# Mutating a nanobody against a HEPN domain protein

The target is a HEPN domain-containing protein from Methylobacterium.

Target sequence: MNWQAWKGRSEDHLRAAQTLAAAGHSSAAYYLAGLAVECALKARIARSFRSGTWPLRQFVNDIHTHDLSKLVILADLRDQRQIDEKRDPSFLDAWDIVAKWTIESRYAEWSDEEASDMPDAVVRRRSGVMPWIRRHW

Starting nanobody, numbered sequentially along the chain: QVQLVESGGGLVQVGGSLRLSCVVSGSTFSDHAVGWYRQAPGKRREMVADIFYDGFTNYAGSVKGRFTISRDNAKKTSYLQMNNVKPEDTGVYYCRLKSSSGYWGQGTQVTVSS

Structure prediction before any mutation:
Amino acid sequence: MNWQAWKGRSEDHLRAAQTLAAAGHSSAAYYLAGLAVECALKARIARSFRSGTWPLRQFVNDIHTHDLSKLVILADLRDQRQIDEKRDPSFLDAWDIVAKWTIESRYAEWSDEEASDMPDAVVRRRSGVMPWIRRHW
Amino acid sequence: QVQLVESGGGLVQVGGSLRLSCVVSGSTFSDHAVGWYRQAPGKRREMVADIFYDGFTNYAGSVKGRFTISRDNAKKTSYLQMNNVKPEDTGVYYCRLKSSSGYWGQGTQVTVSS
């Protein structure tokens, strides 16, 4: 899957997460907001491929992870994340929420309040995880 | 350090209107979503409305069309305009700043009387 397809999936998942949050489906919104971040990180990873270069088998296997902190490392954003968290407490707060997301979150039980924190942490204008990733696409 | 203070509660007659305010102090407000919740005696706390930084809003079905949530980011304030109030709107109204810590205000009492 190329970087444009990952980007498109990310935006679709985010739109769906916000719609589900508005309809009171907090757990589904939580899950899809995490998938939006995952797809956005995978878009950056895919975009880093040089023209005409196919992904190595190991790299393709690594990108199948759902661990967002591992994807940040694979996207070469770990150091930048640490710098930006030190500079902006709201961005650190956003990552404190987002980094807890796992694919197993679809089975987890969250309070409505806790589940509703995830879409906000993802979309905050300056300090949200998604705008941050977009600035590094 | 983050504090939320609700105000504007009180006694209101059925069919009347009331405007609640939530002032946020401490670190940052302009990016964070704000939620309003309410709790009647003997009942669970329930969501009333949410507002995101860009003005996107959610409403509980029981208040949709009667209540309006808004925000003024320059004043670090969220408002809940309650119109056409009903007896079932009676309760303590809380605001919450969406964050990993989930900061809550102390609540403001709204009592709807006939």
């Amino acid at each position: 899957m190329n970087w444009q397809a990952w980007k498109g999936r990310s935006e679709d998942h985010l739109r769906a997460a916000q719609t589900l949050a508005a309809a009171g489906h907090s757990s589904a919104a939580y899950y899809l907001a995490g998938l939006a971040v995952e797809c956005a990180l995978k878009a950056r990873i895919a975009r880093s491929f040089r023209s005409g270069t196919w992904p190595l088998r190991q790299f393709v296997n690594d990108i199948h992870t759902h661990d967002l902190s591992k994807l940040v490392i694979l996207a070469d954003l770990r150091d930048q994340r640490q710098i930006d968290e030190k500079r902006d407490p709201s961005f650190l707060d956003a990552w404190d929420i987002v980094a807890k997301w796992t694919i197993e979150s679809r089975y987890a039980e969250w309070s409505d309040e806790e589940a509703s924190d995830m879409p906000d942490a993802v979309v905050r204008r300056r300090s949200g995880v998604m705008p941050w990733i977009r600035r590094h696409w | 350090q983050v504090q939320l203070v609700e105000s504007g509660g009180g006694l209101v007659q059925v069919g009347g209107s009331l405007r609640l305010s939530c002032v946020v102090s401490g670190s940052t407000f302009s990016d964070h979503a704000v939620g309003w919740y309410r709790q009647a005696p003997g009942k669970r706390r329930e969501m009333v409305a949410d507002i995101f930084y860009d003005g996107f809003t959610n409403y509980a079905g029981s208040v949709k069309g009667r209540f309006t949530i808004s925000r003024d980011n320059a004043k670090k304030t969220s408002y809940l305009q309650m119109n056409n109030v009903k007896p079932e709107d009676t309760g303590v109204y809380y605001c919450r700043l969406k964050s990993s810590s989930g900061y809550w205000g102390q609540g403001t009492q709204v009592t709807v009387s006939s």

All structures and binding effects here come from computation, not measurement.

Round 1. Problem: Binder S99, in CDR3, only grazes target D93, I97, D117 and R124. Determine whether binding rises after S99N. Solution: No, predicted binding falls sharply, and the binder cannot be placed reliably. Asparagine may need more room than this position offers.

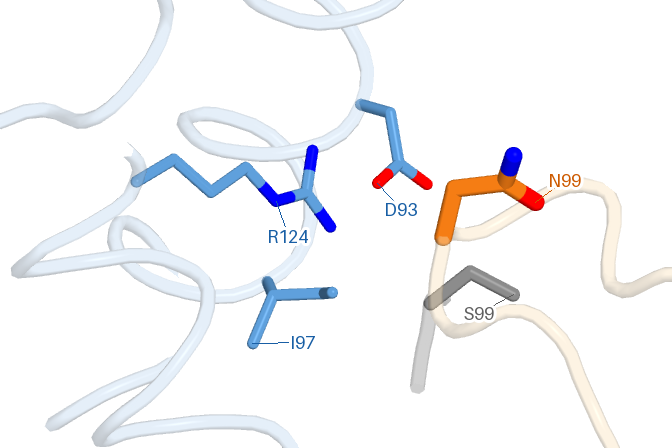
S99N near target D93, I97 and R124, with the old side chain gray, the new one orange and target residues blue. In every panel, a dashed line is a polar contact in that particular model; the text goes by what most predictions agree on, which may be fewer bonds.

Round 2. Problem: Binder H32, in CDR1, hydrogen-bonds to target S90 and rests against R124. Would H32Y likely compromise the binder's hold? Solution: Yes, likely severely. No dependable pose emerges, perhaps because the longer tyrosine cannot reproduce histidine's hydrogen bond in the same space.

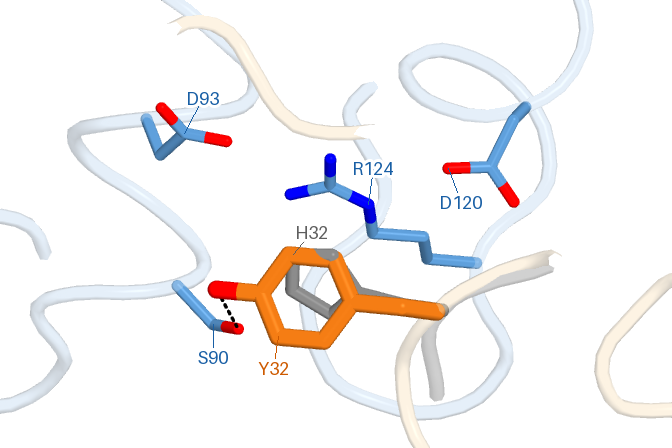
H32Y with target S90, D93, D120 and R124.

Round 3. Problem: Binder R96, in CDR3, forms a salt bridge with target D117, lies against E113 and hydrogen-bonds to its backbone. What's the binding outcome of R96K? Solution: A large predicted reduction, with the pose left uncertain. Lysine keeps the charge, so arginine's reach and branched hydrogen-bonding tip probably matter here.

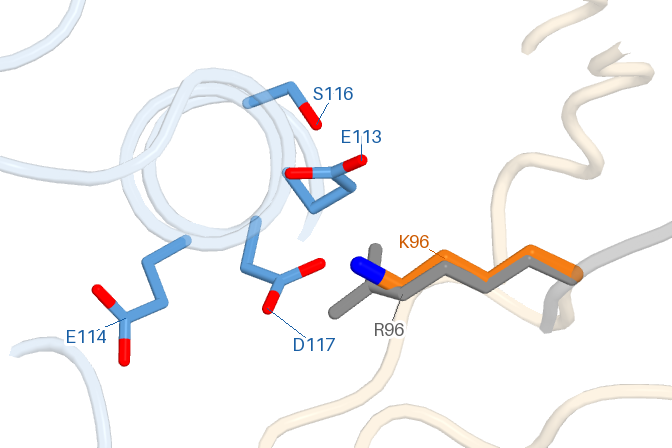
R96K, overlaid on the earlier pose, with target E113, S116 and D117.

Round 4. Problem: Binder S99 sits at the edge of contact with several target residues, including hydrophobic I97. Should I expect S99I to boost binding? Solution: No, expect a steep decline. No trustworthy complex is modelled, suggesting that the branched side chain's bulk outweighs any hydrophobic benefit.

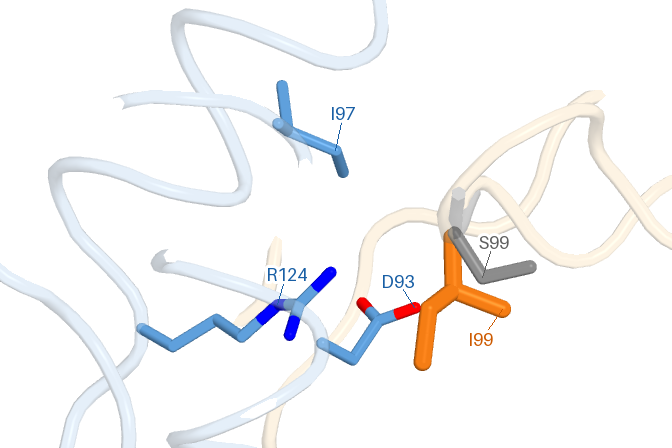
S99I, overlaid on the earlier pose, with target D93, I97 and R124.

Round 5. Problem: Binder D31, in CDR1, touches target R124 and hydrogen-bonds to S127 and the backbone of R126 and S127. Binder S100, in CDR3, touches target I97 and hydrogen-bonds to D93 through both backbone and side chain. Determine whether binding rises after D31W with S100H. Solution: No, it is predicted to fall steeply, without a credible pose. Rings may crowd these small polar sites, but neither mutation can be blamed alone.

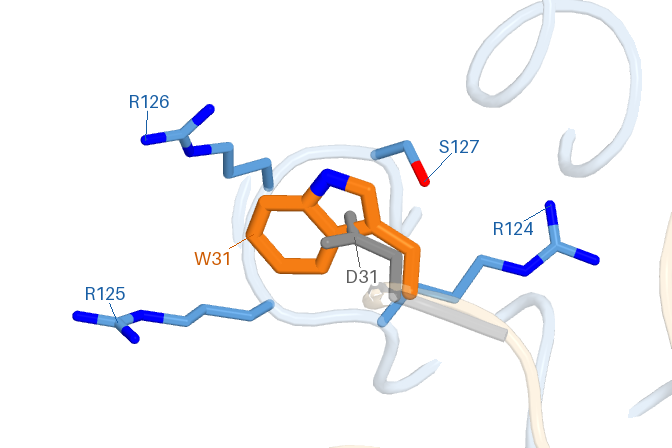
D31W, overlaid on the earlier pose, with target R124 through S127.

Round 6. Problem: Binder S99 brushes the target's acidic D93 and D117, as well as I97 and R124. Would S99K likely compromise the hold? Solution: Yes, a large loss is likely, and the binder's placement becomes unreliable. Lysine's length, or repulsion from target R124, may outweigh any attraction to the acids.

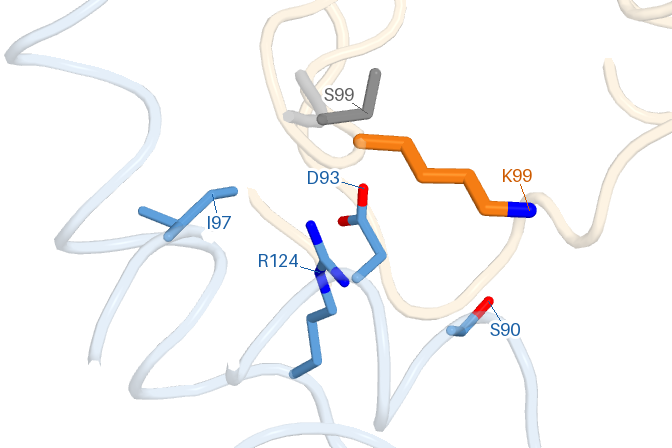
S99K, overlaid on the earlier pose, with target D93, I97 and R124.

Round 7. Problem: Binder S100 hydrogen-bonds to target D93 and lies against I97. What's the binding outcome of S100Y? Solution: A large computed reduction, with no reliable pose to inspect. The ring may be hard to accommodate as the current lead sits on the target.

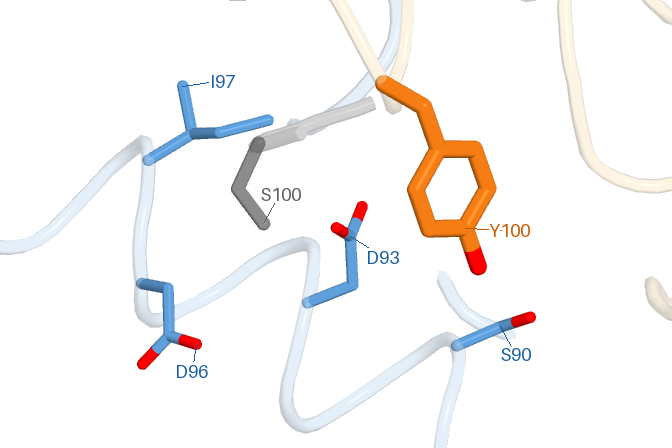
S100Y, overlaid on the earlier pose, with target S90, D93, D96 and I97.

Round 8. Problem: Binder D31 engages target loop residues R124, R126 and S127. Binder K98, in CDR3, lies along target S116 and D120, hydrogen-bonding to S116 and, through its own backbone, to R124. Should I expect D31Y with K98Y to boost binding? Solution: No, expect a major decline. The complex is too uncertain to interpret. Both mutations remove charges that complement nearby target residues, so either could be responsible.

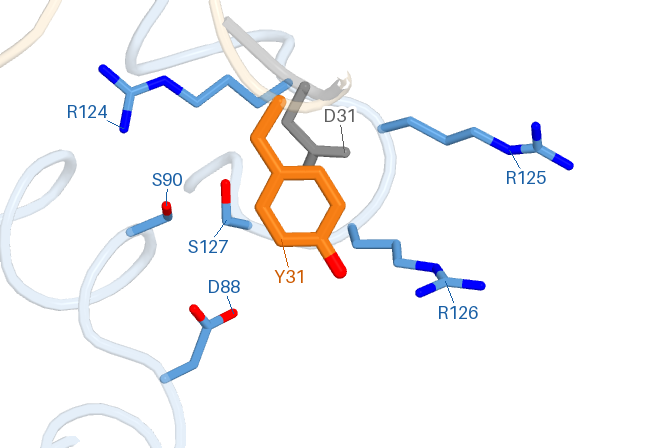
D31Y, overlaid on the earlier pose, with target S90 and R124 through S127.

Round 9. Problem: Binder R96 holds target E113 and D117, while binder S99 only skims D117 and its other target neighbours. Determine whether binding rises after R96N with S99R. Solution: No, modelled binding falls far below that of the current lead, and no convincing pose remains. The new arginine apparently cannot replace the lost one, and may be harmful itself.

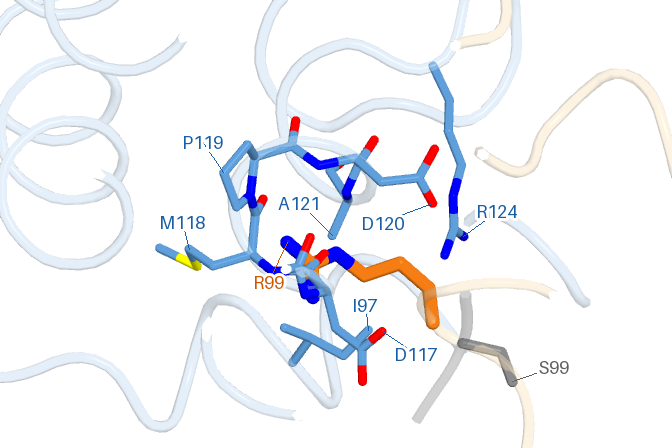
S99R, overlaid on the earlier pose, with target I97, D117, D120 and R124.

Round 10. Problem: Binder S99 makes only faint contact with target D93, I97, D117 and R124. Would S99T likely compromise the hold? Solution: Yes, probably by a wide margin, with the pose again unresolved. Threonine keeps the hydroxyl and adds just a methyl group. Serine's sparse contacts don't explain such sensitivity, but every replacement so far is larger, suggesting limited space or a role in loop shape.

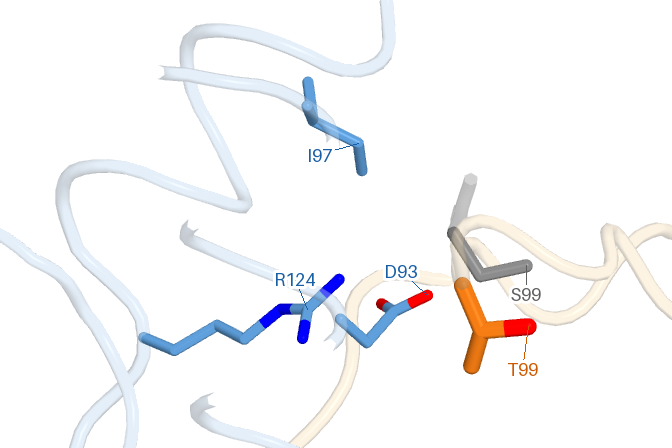
S99T with target D93, I97 and R124.

Round 11. Problem: Binder Y53, in CDR2, leans on target V123, R124 and R125. What's the binding outcome of Y53W? Solution: A predicted improvement, making this variant the current lead. W53 stays against target R124 and R125 and hydrogen-bonds to the backbone of V123, although binder D31 loses its packing with target R124. The indole probably suits this helix end by offering an NH to a backbone carbonyl and a broad face to the arginines.

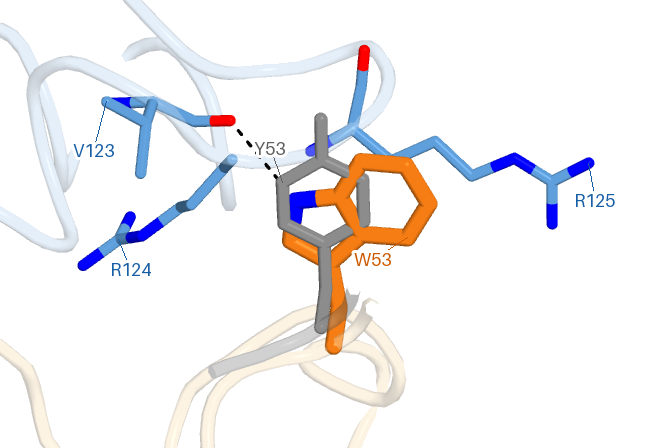
Y53W with target V123, R124 and R125.

Round 12. Problem: In the current lead, binder D31 hydrogen-bonds to target S127, and binder S99 still just grazes the target. Should I expect D31S with S99N to boost binding? Solution: No, expect a sharp decline, with no dependable placement. S99N alone is damaging in round 1 and may suffice here, leaving the effect of D31S unknown.

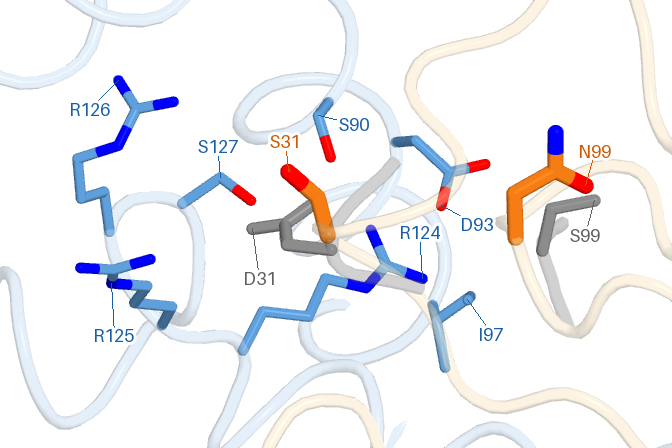
D31S and S99N, overlaid on the earlier pose, with target D93, I97 and R124 through S127.

Round 13. Problem: Binder N58, in CDR2, touches target A22, while binder S100 hydrogen-bonds to target D93 and touches I97. Determine whether binding rises after N58F with S100G. Solution: Yes, predicted binding rises, and both mutations join Y53W in the current lead. The pose shifts: F58 settles against target A21, S26, A115 and S116, while G100 scarcely reaches target D93. Binder D31 trades its hydrogen bond with target S127 for packing against R125 and a salt bridge with R126, and binder M47 meets target E113. Binder H32 and A33 lose hydrogen bonds to target R124 and D120, respectively. Phenylalanine plausibly covers the patch of small side chains better, and glycine may ease the shift, but their contributions cannot be separated.

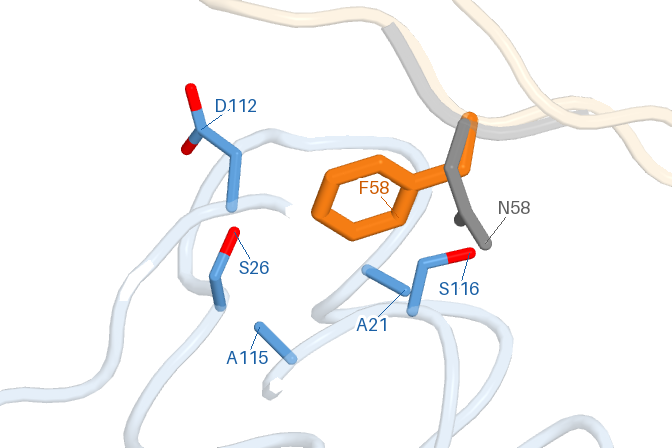
N58F, with the old binder overlaid on the new pose, near target A21, S26, A115 and S116.

Round 14. Problem: Binder D50, in CDR2, hydrogen-bonds to target S116 but lies near the similarly charged D117. Binder G100 skims target D93. Would D50N with G100R likely compromise the hold? Solution: Yes, likely to a great extent, and no reliable pose is found. Any relief of charge repulsion may be outweighed by arginine's bulk or an altered bond to target S116.

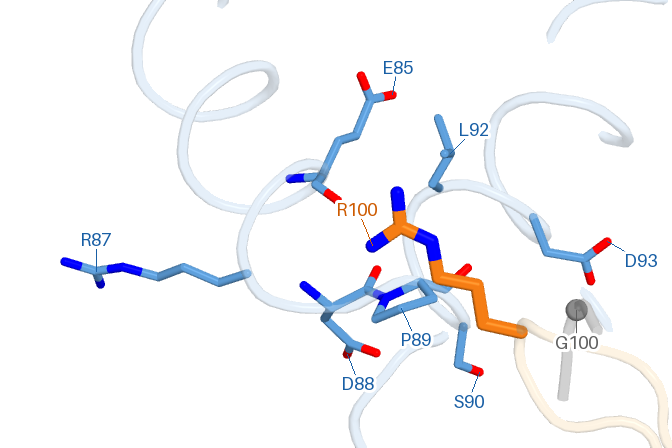
G100R, overlaid on the earlier pose, with target P89, S90, L92 and D93.

Round 15. Problem: Binder F58 covers target A21, S26, A115 and S116, while binder G100 hardly meets target D93. What's the binding outcome of F58L with G100Y? Solution: A predicted reduction, so the current lead stands. L58 retains only target A21 and S116. Y100 rests against target P89 and D93, and binder R96 gains a salt bridge with target D117. These additions may not repay leucine's poorer coverage, though tyrosine could carry its own cost, as round 7 suggests.

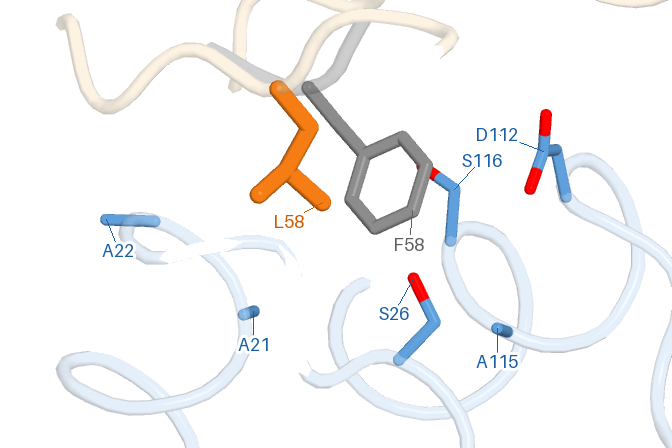
F58L with target A21, S26, A115 and S116.

The best design carries Y53W, N58F and S100G. It has a confidently modelled interface and is predicted to bind far better than the starting nanobody.

Final sequence: QVQLVESGGGLVQVGGSLRLSCVVSGSTFSDHAVGWYRQAPGKRREMVADIFWDGFTFYAGSVKGRFTISRDNAKKTSYLQMNNVKPEDTGVYYCRLKSGSGYWGQGTQVTVSS

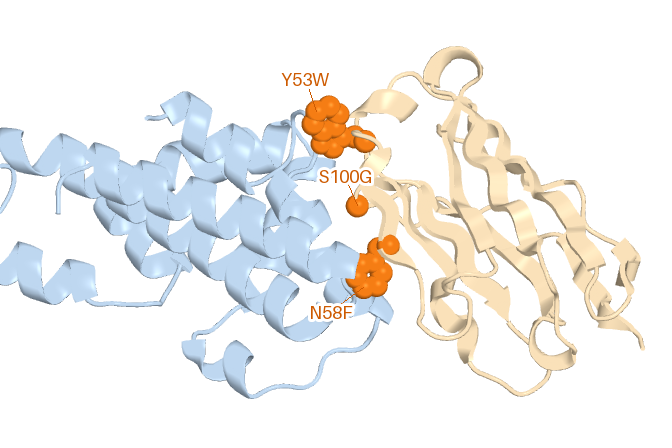
The final complex, with the target pale blue, the binder pale orange and side chains that differ from the start as orange spheres.

What does this target want from a binder? The predictions favor an aromatic CDR2. Binder F52 lies on target P119, D120 and V123, while binder W53 bonds to the target's V123 backbone and rests against R124 and R125. Binder F56 and F58 cover the small side chains around target A21, A22 and A115.

Around this core, they favor complementary charges and hydrogen bonds: binder D31 with target R126, binder K98 with target D117, binder H32 with target S90, and binder D50 with target S116. The binder's framework adds packing from Y37 and M47 against target E113.

In CDR3, they favor keeping R96 and S99, even though neither is a main contact in the final model, and a small residue at 100. They argue against enlarging binder positions 99 or 100, putting tyrosine at 32, or assuming that conservative mutations such as R96K and S99T are harmless.